# Side-chain substitutions in a nanobody against a GIY-YIG domain protein

The target was a GIY-YIG domain-containing protein from Eubacteriales, with this sequence: MYYVYILANATNVAIYTGVTRDLVRRVAQHRAHADPASYTARYDITKLVYFEATPSIQSAIAREKQIKSWSRKRKNALVNRRNPGWTDLYPTL

The starting binder was a nanobody (VHH) of 126 residues: QVQLVESGGGLVQAGGSLRLSCAASGRTSDIVAMGWYRQAPGKQRELVAAINVLGKTYYGDFVKGRFTISRGNAKNTVYLQMNSLSVEDTAVYYCAARASPFVLFGPPPEDEFDYWGQGTQVTVSS

The site centred on a target strand running from Tyr50 to Thr54. Around it lay Met1 and the helical residues Ser59, Arg63, Arg81, Arg82 and Thr92. The nanobody approached mainly through CDR3, the third of its antigen-binding loops. Numbering is sequential along each chain and follows no antibody scheme.

Every complex described here was modelled, and every binding outcome was predicted rather than measured. Each variant was made from, and compared with, the current lead, which at first was the starting design.

## Aspartate in place of Phe105

Binder Phe105, in CDR3, lay against target Tyr50, Phe51, Arg82, Asn83 and Leu89, and its backbone hydrogen-bonded to Arg82. Our calculations indicated that aspartate here strongly disfavored complex formation, and it was not kept.

The variant could not be placed reliably on the target. A short, charged side chain probably suited this largely nonpolar patch poorly, since it would fill less space and be costly to remove from water.

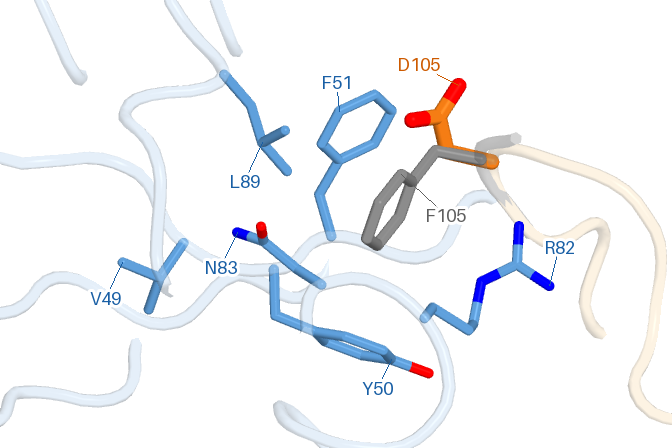
Aspartate in place of binder Phe105 near target Tyr50, Phe51, Arg82 and Leu89, with the old side chain gray, the new one orange and target residues blue. The close-ups each come from a single predicted structure, whose polar contacts are dashed; the text follows the consensus of the predictions, so the two can differ.

## Isoleucine in place of Val103, valine in place of Phe105

Binder Val103 shared a main-chain hydrogen bond with target Ala53, while Phe105 covered the patch around target Phe51. As for this pair of substitutions, the binder ended up with much weaker predicted binding, and the current lead stood.

No dependable arrangement emerged. Valine may have been too small to replace the ring, although the isoleucine could also have contributed.

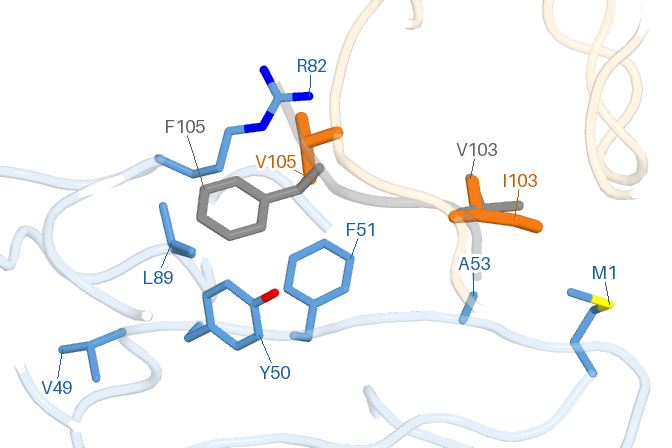
Isoleucine in place of binder Val103 and valine in place of Phe105, with target Tyr50, Phe51, Ala53 and Arg82.

## Histidine in place of Leu54, asparagine in place of Lys56, tyrosine in place of Val103

In the binder's CDR2, Leu54 grazed target Met1 and Ala53, and Lys56 just reached target Thr92. Binder Val103 bonded to the backbone of target Ala53. The short version for this combination: likely far worse binding, so it was dropped.

The binding geometry was uncertain. A bulky tyrosine might have disturbed the backbone pairing, but its effect could not be separated from the CDR2 changes.

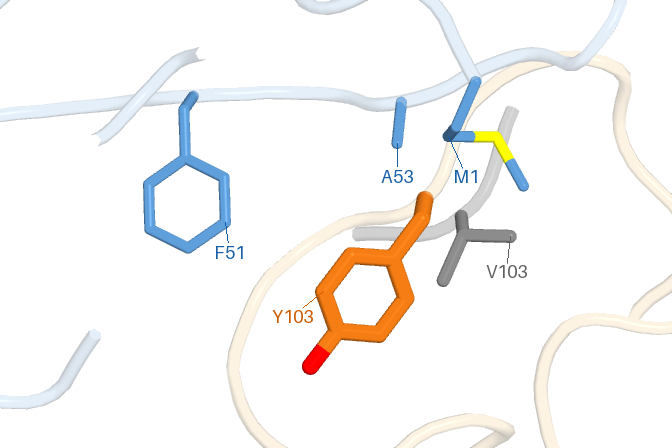
Tyrosine in place of binder Val103, with target Met1, Phe51 and Ala53.

## Serine in place of Pro101, glutamine in place of Pro109

Binder Pro101 made a backbone hydrogen bond to target Thr54, and Pro109 only brushed target Arg82. This variant was predicted to leave the nanobody much better able to bind, and it became the current lead.

Ser101 kept the bond to Thr54, while Gln109 rested on target Arg81 and hydrogen-bonded to its backbone. Binder Phe105 gained packing against target Ala53 and lost it against Tyr50, Arg82 and Asn83. Removing proline constraints may have let the loop settle more comfortably, though neither substitution was tested alone.

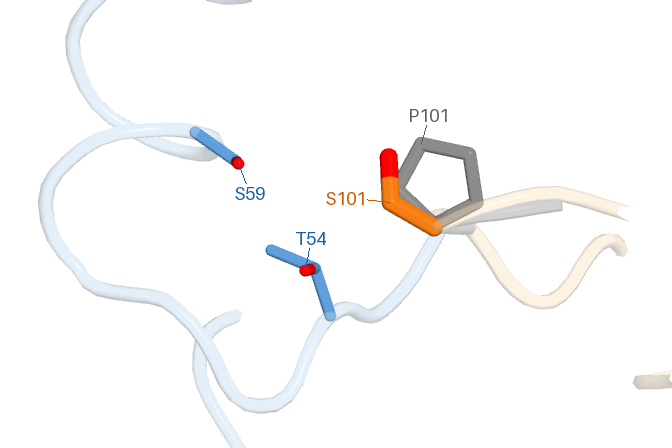
Serine in place of binder Pro101, with target Thr54 and Ser59.

## Phenylalanine in place of Leu54

Binder Leu54 now leaned on target Met1. The phenylalanine variant was computed to bind about as well as the current lead and was not adopted.

The ring reached target Ala53 as well as Met1, but that extra nonpolar contact apparently added little by itself.

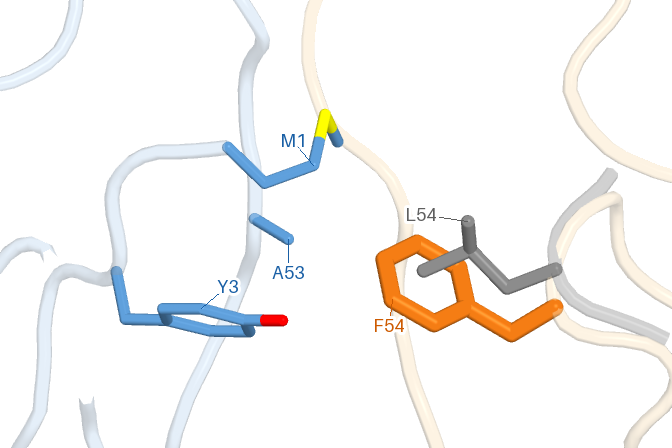
Phenylalanine in place of binder Leu54, with target Met1, Tyr3 and Ala53.

## Tryptophan in place of Gly106

The backbone of binder Gly106 hydrogen-bonded to target Arg82. Tryptophan here was predicted to be highly unfavorable for binding and was discarded.

The model found no convincing placement. Glycine fits tight spaces and permits backbone angles that other residues resist, and either property could have mattered here.

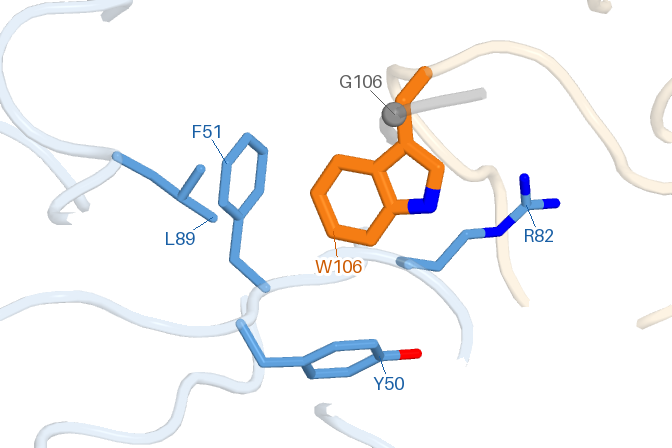
Tryptophan in place of binder Gly106, with target Tyr50, Phe51, Arg82 and Leu89.

## Methionine in place of Ser101, tyrosine in place of Gln109

Binder Ser101 bonded through its backbone to target Thr54, and Gln109 engaged target Arg81. Our calculations indicated that these substitutions were roughly neutral toward complex formation, so the current lead was retained.

The nanobody shifted. Met101 spread across target Val4, Glu52, Ala53, Thr54, Ser59 and Arg63, while binder Phe102 left Glu52, Ser59 and Arg63 and met target Met1. Binder Ser100 took over the bond to Thr54, and binder Val32 reached target Pro55. Tyr109 preserved the Arg81 contacts and added target Arg82. Methionine seemed largely to have taken the place of Phe102, an exchange that could explain the lack of gain.

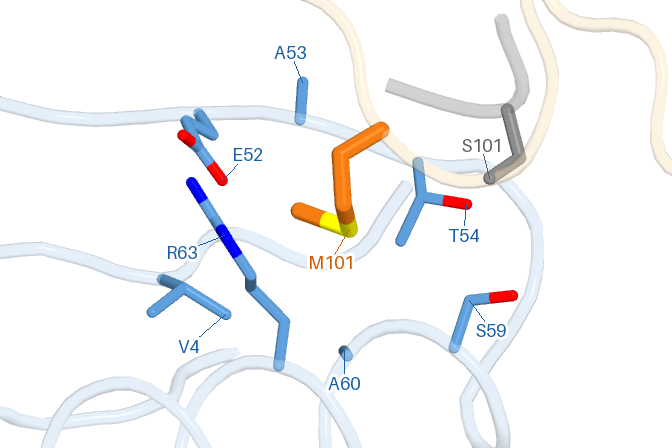
Methionine in place of binder Ser101, with target Val4, Glu52, Thr54, Ser59 and Arg63.

## Isoleucine in place of Leu104, aspartate in place of Pro107

Binder Leu104 sat against target Glu52 and Arg82, and Pro107 lightly touched that arginine. As for these substitutions, the binder ended up binding far worse in the prediction, and neither was kept.

The complex was poorly defined. Branching nearer the backbone at 104 or loss of proline's rigidity at 107 might have altered the loop. An acid near an arginine was evidently no guarantee of improvement.

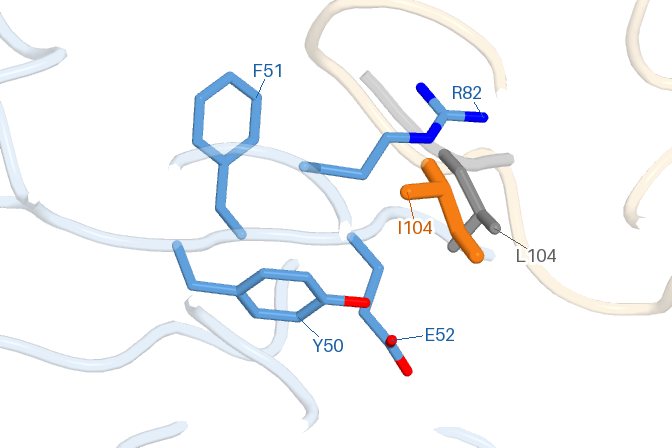
Isoleucine in place of binder Leu104, with target Tyr50, Phe51, Glu52 and Arg82.

## Phenylalanine in place of Gln109

Binder Gln109 lay along target Arg81 and hydrogen-bonded to its backbone. The short version for phenylalanine: better predicted binding. This variant, still carrying Ser101, became the current lead.

Phe109 stayed against Arg81 without the hydrogen bond, which therefore appeared dispensable. An aromatic ring can pack well on arginine, and that may have outweighed the lost polar contact.

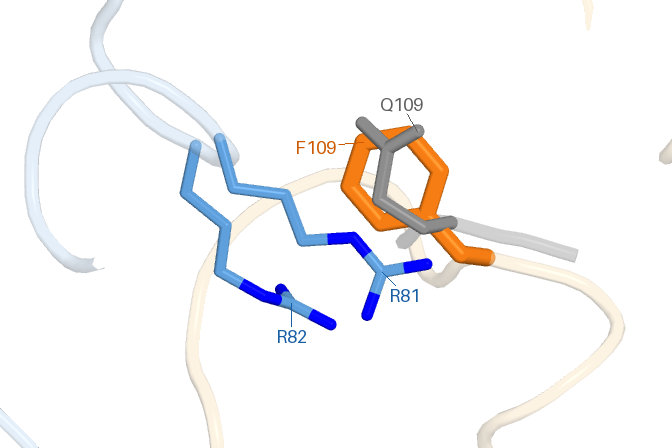
Phenylalanine in place of binder Gln109, with target Arg81 and Arg82.

## Tyrosine in place of Ser101, serine in place of Phe102, aspartate in place of Glu112

Binder Ser101 bonded to target Thr54, Phe102 covered target Glu52, Thr54, Ser59 and Arg63, and Glu112 formed salt bridges with target Arg81 and Arg82. The variant was expected to leave the nanobody far less able to bind, and it was set aside.

Its contacts could not be assigned with confidence. Serine removed a broad packing surface that the neighbouring tyrosine perhaps could not restore, and the shorter acid may have reached the arginines less easily.

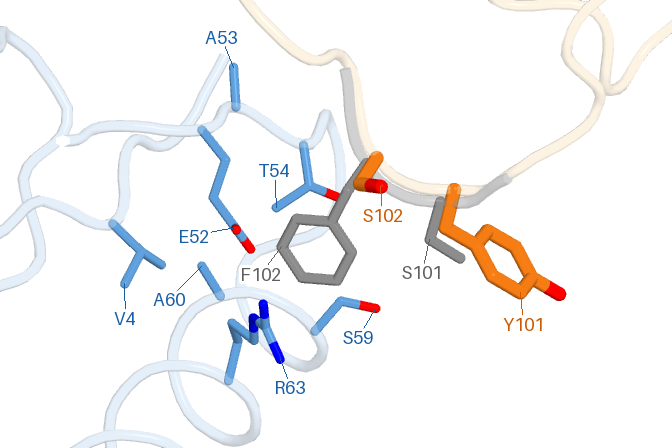
Tyrosine in place of binder Ser101 and serine in place of Phe102, with target Glu52, Thr54, Ser59 and Arg63.

## Asparagine in place of Asp114

Binder Asp114, in CDR3, had no persistent contact with the target. The asparagine variant was modelled as binding about equally well, and the current lead stayed.

Asn114 likewise made no lasting contact, consistent with a minor role. Binder Glu112 lost its salt bridge to target Arg81 at no evident cost.

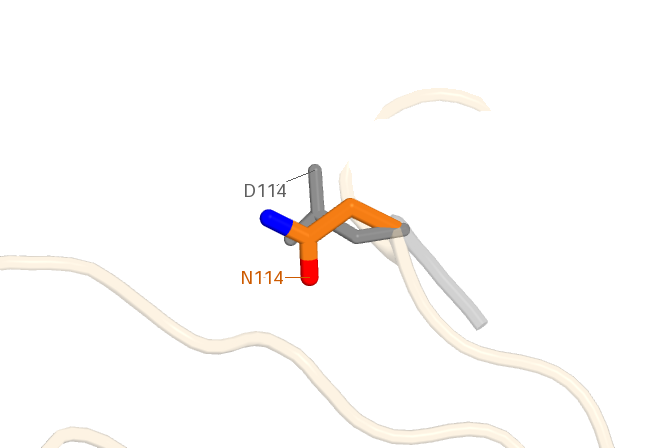
Asparagine in place of binder Asp114, with no target residue near enough to be drawn.

## Valine in place of Leu54, asparagine in place of Phe105, alanine in place of Gly106

Binder Leu54 touched target Met1, and Phe105 now rested on target Phe51, Glu52 and Ala53. The backbones of binder Phe105 and Gly106 both bonded to target Arg82. The combination was computed to be very unfavorable for binding and went no further.

No trustworthy complex resulted. Loss of the ring or of the glycine was a plausible cause, given the earlier single substitutions at those positions.

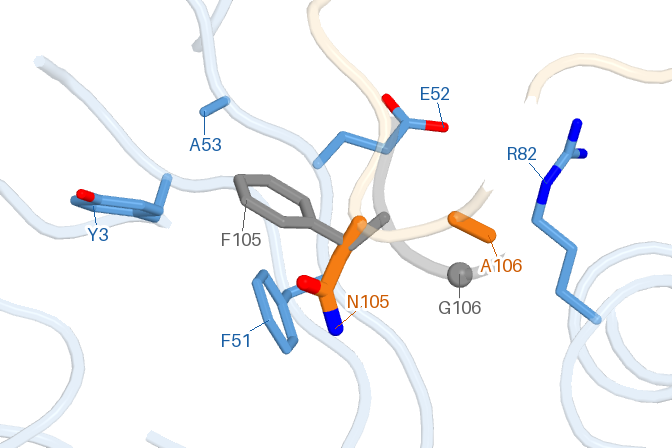
Asparagine in place of binder Phe105 and alanine in place of Gly106, with target Phe51, Glu52, Ala53 and Arg82.

## Glutamate in place of Ala33, phenylalanine in place of Leu54, proline in place of Phe109

Binder Ala33, in CDR1, made no regular contact, while Leu54 met target Met1 and Phe109 met target Arg81. Our calculations indicated that these substitutions together favored complex formation, and the variant became the current lead.

Glu33 formed a salt bridge with target Arg82, Phe54 covered target Met1 and Ala53, and the restored Pro109 lay against target Arg81 and Arg82. Binder Lys56 gained a hydrogen bond to the backbone of target Thr92, and binder Glu112 added packing on Arg81. Meanwhile, target Arg82 lost its bond to the backbone of binder Phe105 and came close to the like charge of binder Arg98.

The new salt bridge was an attractive explanation, since Phe54 alone had been neutral in an earlier lead, but no variant isolated it.

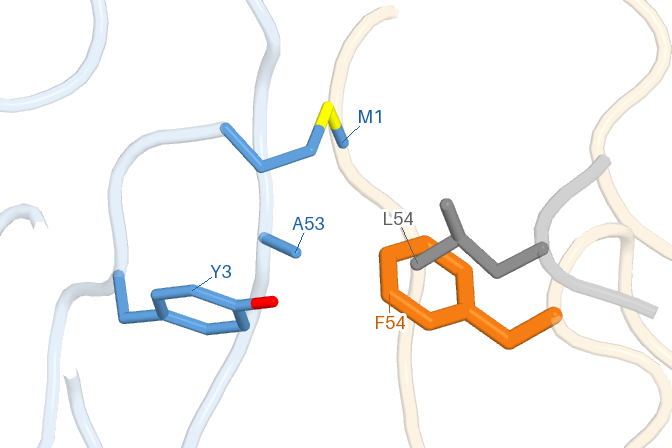
Phenylalanine in place of binder Leu54, with target Met1, Tyr3 and Ala53.

## Arginine in place of Phe54, tyrosine in place of Phe102, histidine in place of Gly106

Binder Phe54 contacted target Met1 and Ala53, Phe102 occupied the surface between target Glu52 and Arg63, and Gly106 bonded to target Arg82. As for this set, the binder ended up with far poorer computed binding, leaving the current lead unchanged.

Its orientation was unresolved. Histidine may have crowded the glycine position, although the added charge at 54 or hydroxyl at 102 could also have interfered.

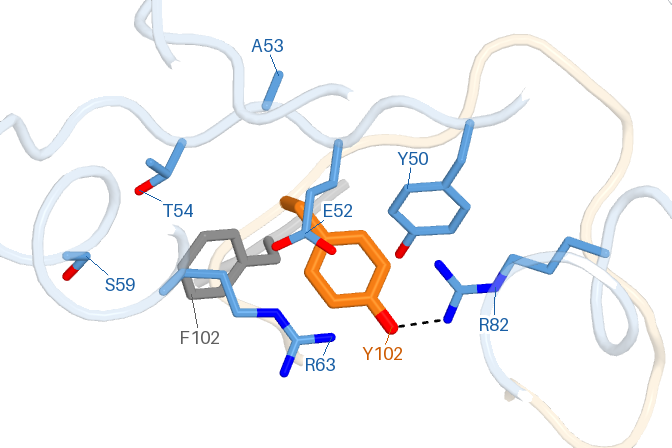
Tyrosine in place of binder Phe102, with target Glu52, Thr54, Ser59 and Arg63.

## Leucine in place of Phe102

Binder Phe102 spanned target Glu52 and Thr54 on the strand and the helical Ser59 and Arg63. The short version for leucine: much worse expected binding, so phenylalanine stayed.

The model gave no secure binding mode. Because this substitution came alone, it suggested that hydrophobicity was insufficient and that the ring's size or flat shape mattered.

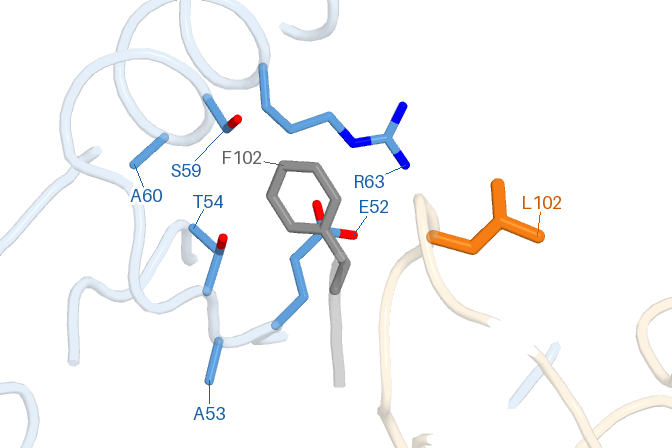
Leucine in place of binder Phe102, laid onto the earlier design's pose beside target Glu52, Thr54, Ser59 and Arg63.

## Lysine in place of Phe102, methionine in place of Val103, tyrosine in place of Asp111

Binder Phe102 lay between target Glu52 and Arg63, Val103 paired with the backbone of target Ala53, and Asp111 formed a salt bridge with target Arg81. This variant was predicted to leave the nanobody much less able to bind and was not carried forward.

No reliable contacts could be read. Losing the ring and an acid probably hurt, though their shares were unknown.

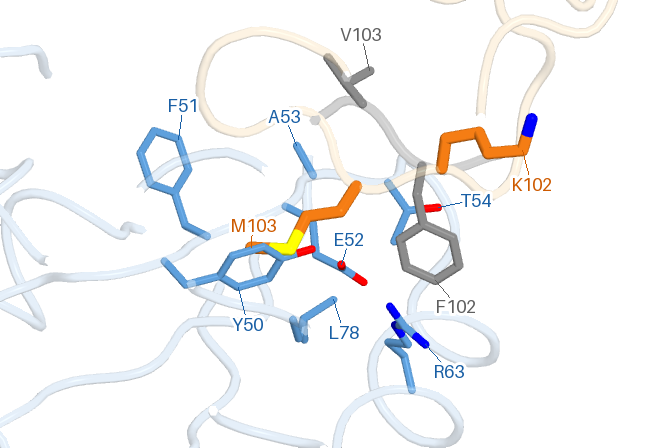
Lysine in place of binder Phe102 and methionine in place of Val103, superimposed on the earlier design's pose with target Phe51, Glu52, Ala53 and Arg63.

## Leucine in place of Ser101, proline in place of Phe105, serine in place of Pro109

Binder Ser101 bonded to target Thr54, Phe105 rested on target Phe51 and Ala53, and Pro109 touched target Arg81 and Arg82. The variant was calculated to bind far worse, and the current lead remained.

Its position on the target was doubtful. Proline at 105 removed the ring and restricted the backbone, a plausible cause that could not be separated from the other substitutions.

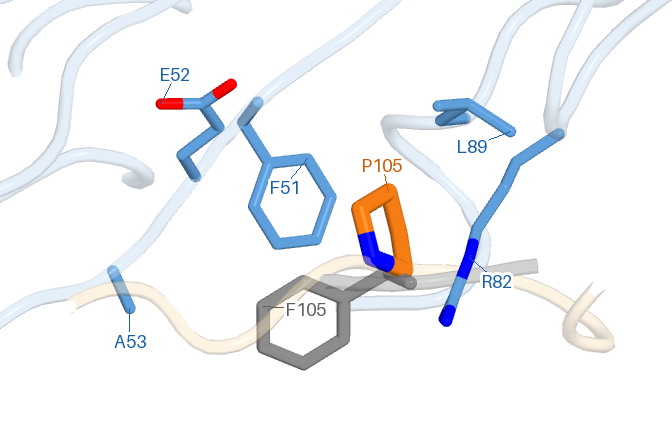
Proline in place of binder Phe105, with target Phe51, Ala53, Arg82 and Leu89.

## The resulting design

The best design overall had this sequence: QVQLVESGGGLVQAGGSLRLSCAASGRTSDIVEMGWYRQAPGKQRELVAAINVFGKTYYGDFVKGRFTISRGNAKNTVYLQMNSLSVEDTAVYYCAARASSFVLFGPPPEDEFDYWGQGTQVTVSS

It carried glutamate in place of Ala33, phenylalanine in place of Leu54 and serine in place of Pro101, with position 109 back at proline. Its interface was modelled with confidence, and it was predicted to bind far better than the starting nanobody.

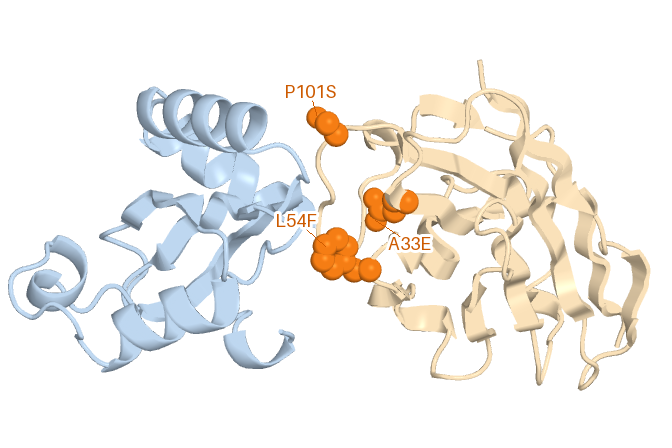
The whole final complex, with the target pale blue, the binder pale orange and the side chains that differ from the start as orange spheres.

## What the target asked of a binder

The predictions favored an interface carried by binder residues 101 to 106, with backbone hydrogen bonds to target Ala53, Thr54 and Arg82. They favored phenylalanine at 102, between the target's strand and helix, phenylalanine at 105, against target Phe51 and Ala53, and glycine at 106. Every variant that replaced one of these three fared far worse, including a single substitution at each. The nonpolar Val103 and Leu104 also seemed best kept, though they were changed only in combinations.

Around target Arg81 and Arg82, the favored design placed acids at binder positions 33, 111 and 112, with a packing side chain at 109. That position accepted several chemistries, as did 101, where serine featured in every improved lead. Binder position 54 accommodated leucine or phenylalanine against target Met1.

The predictions argued against smaller or polar replacements for the rings at 102 and 105, and against bulk at 106. The predicted gains came from adjusting the residues around that core while leaving it intact.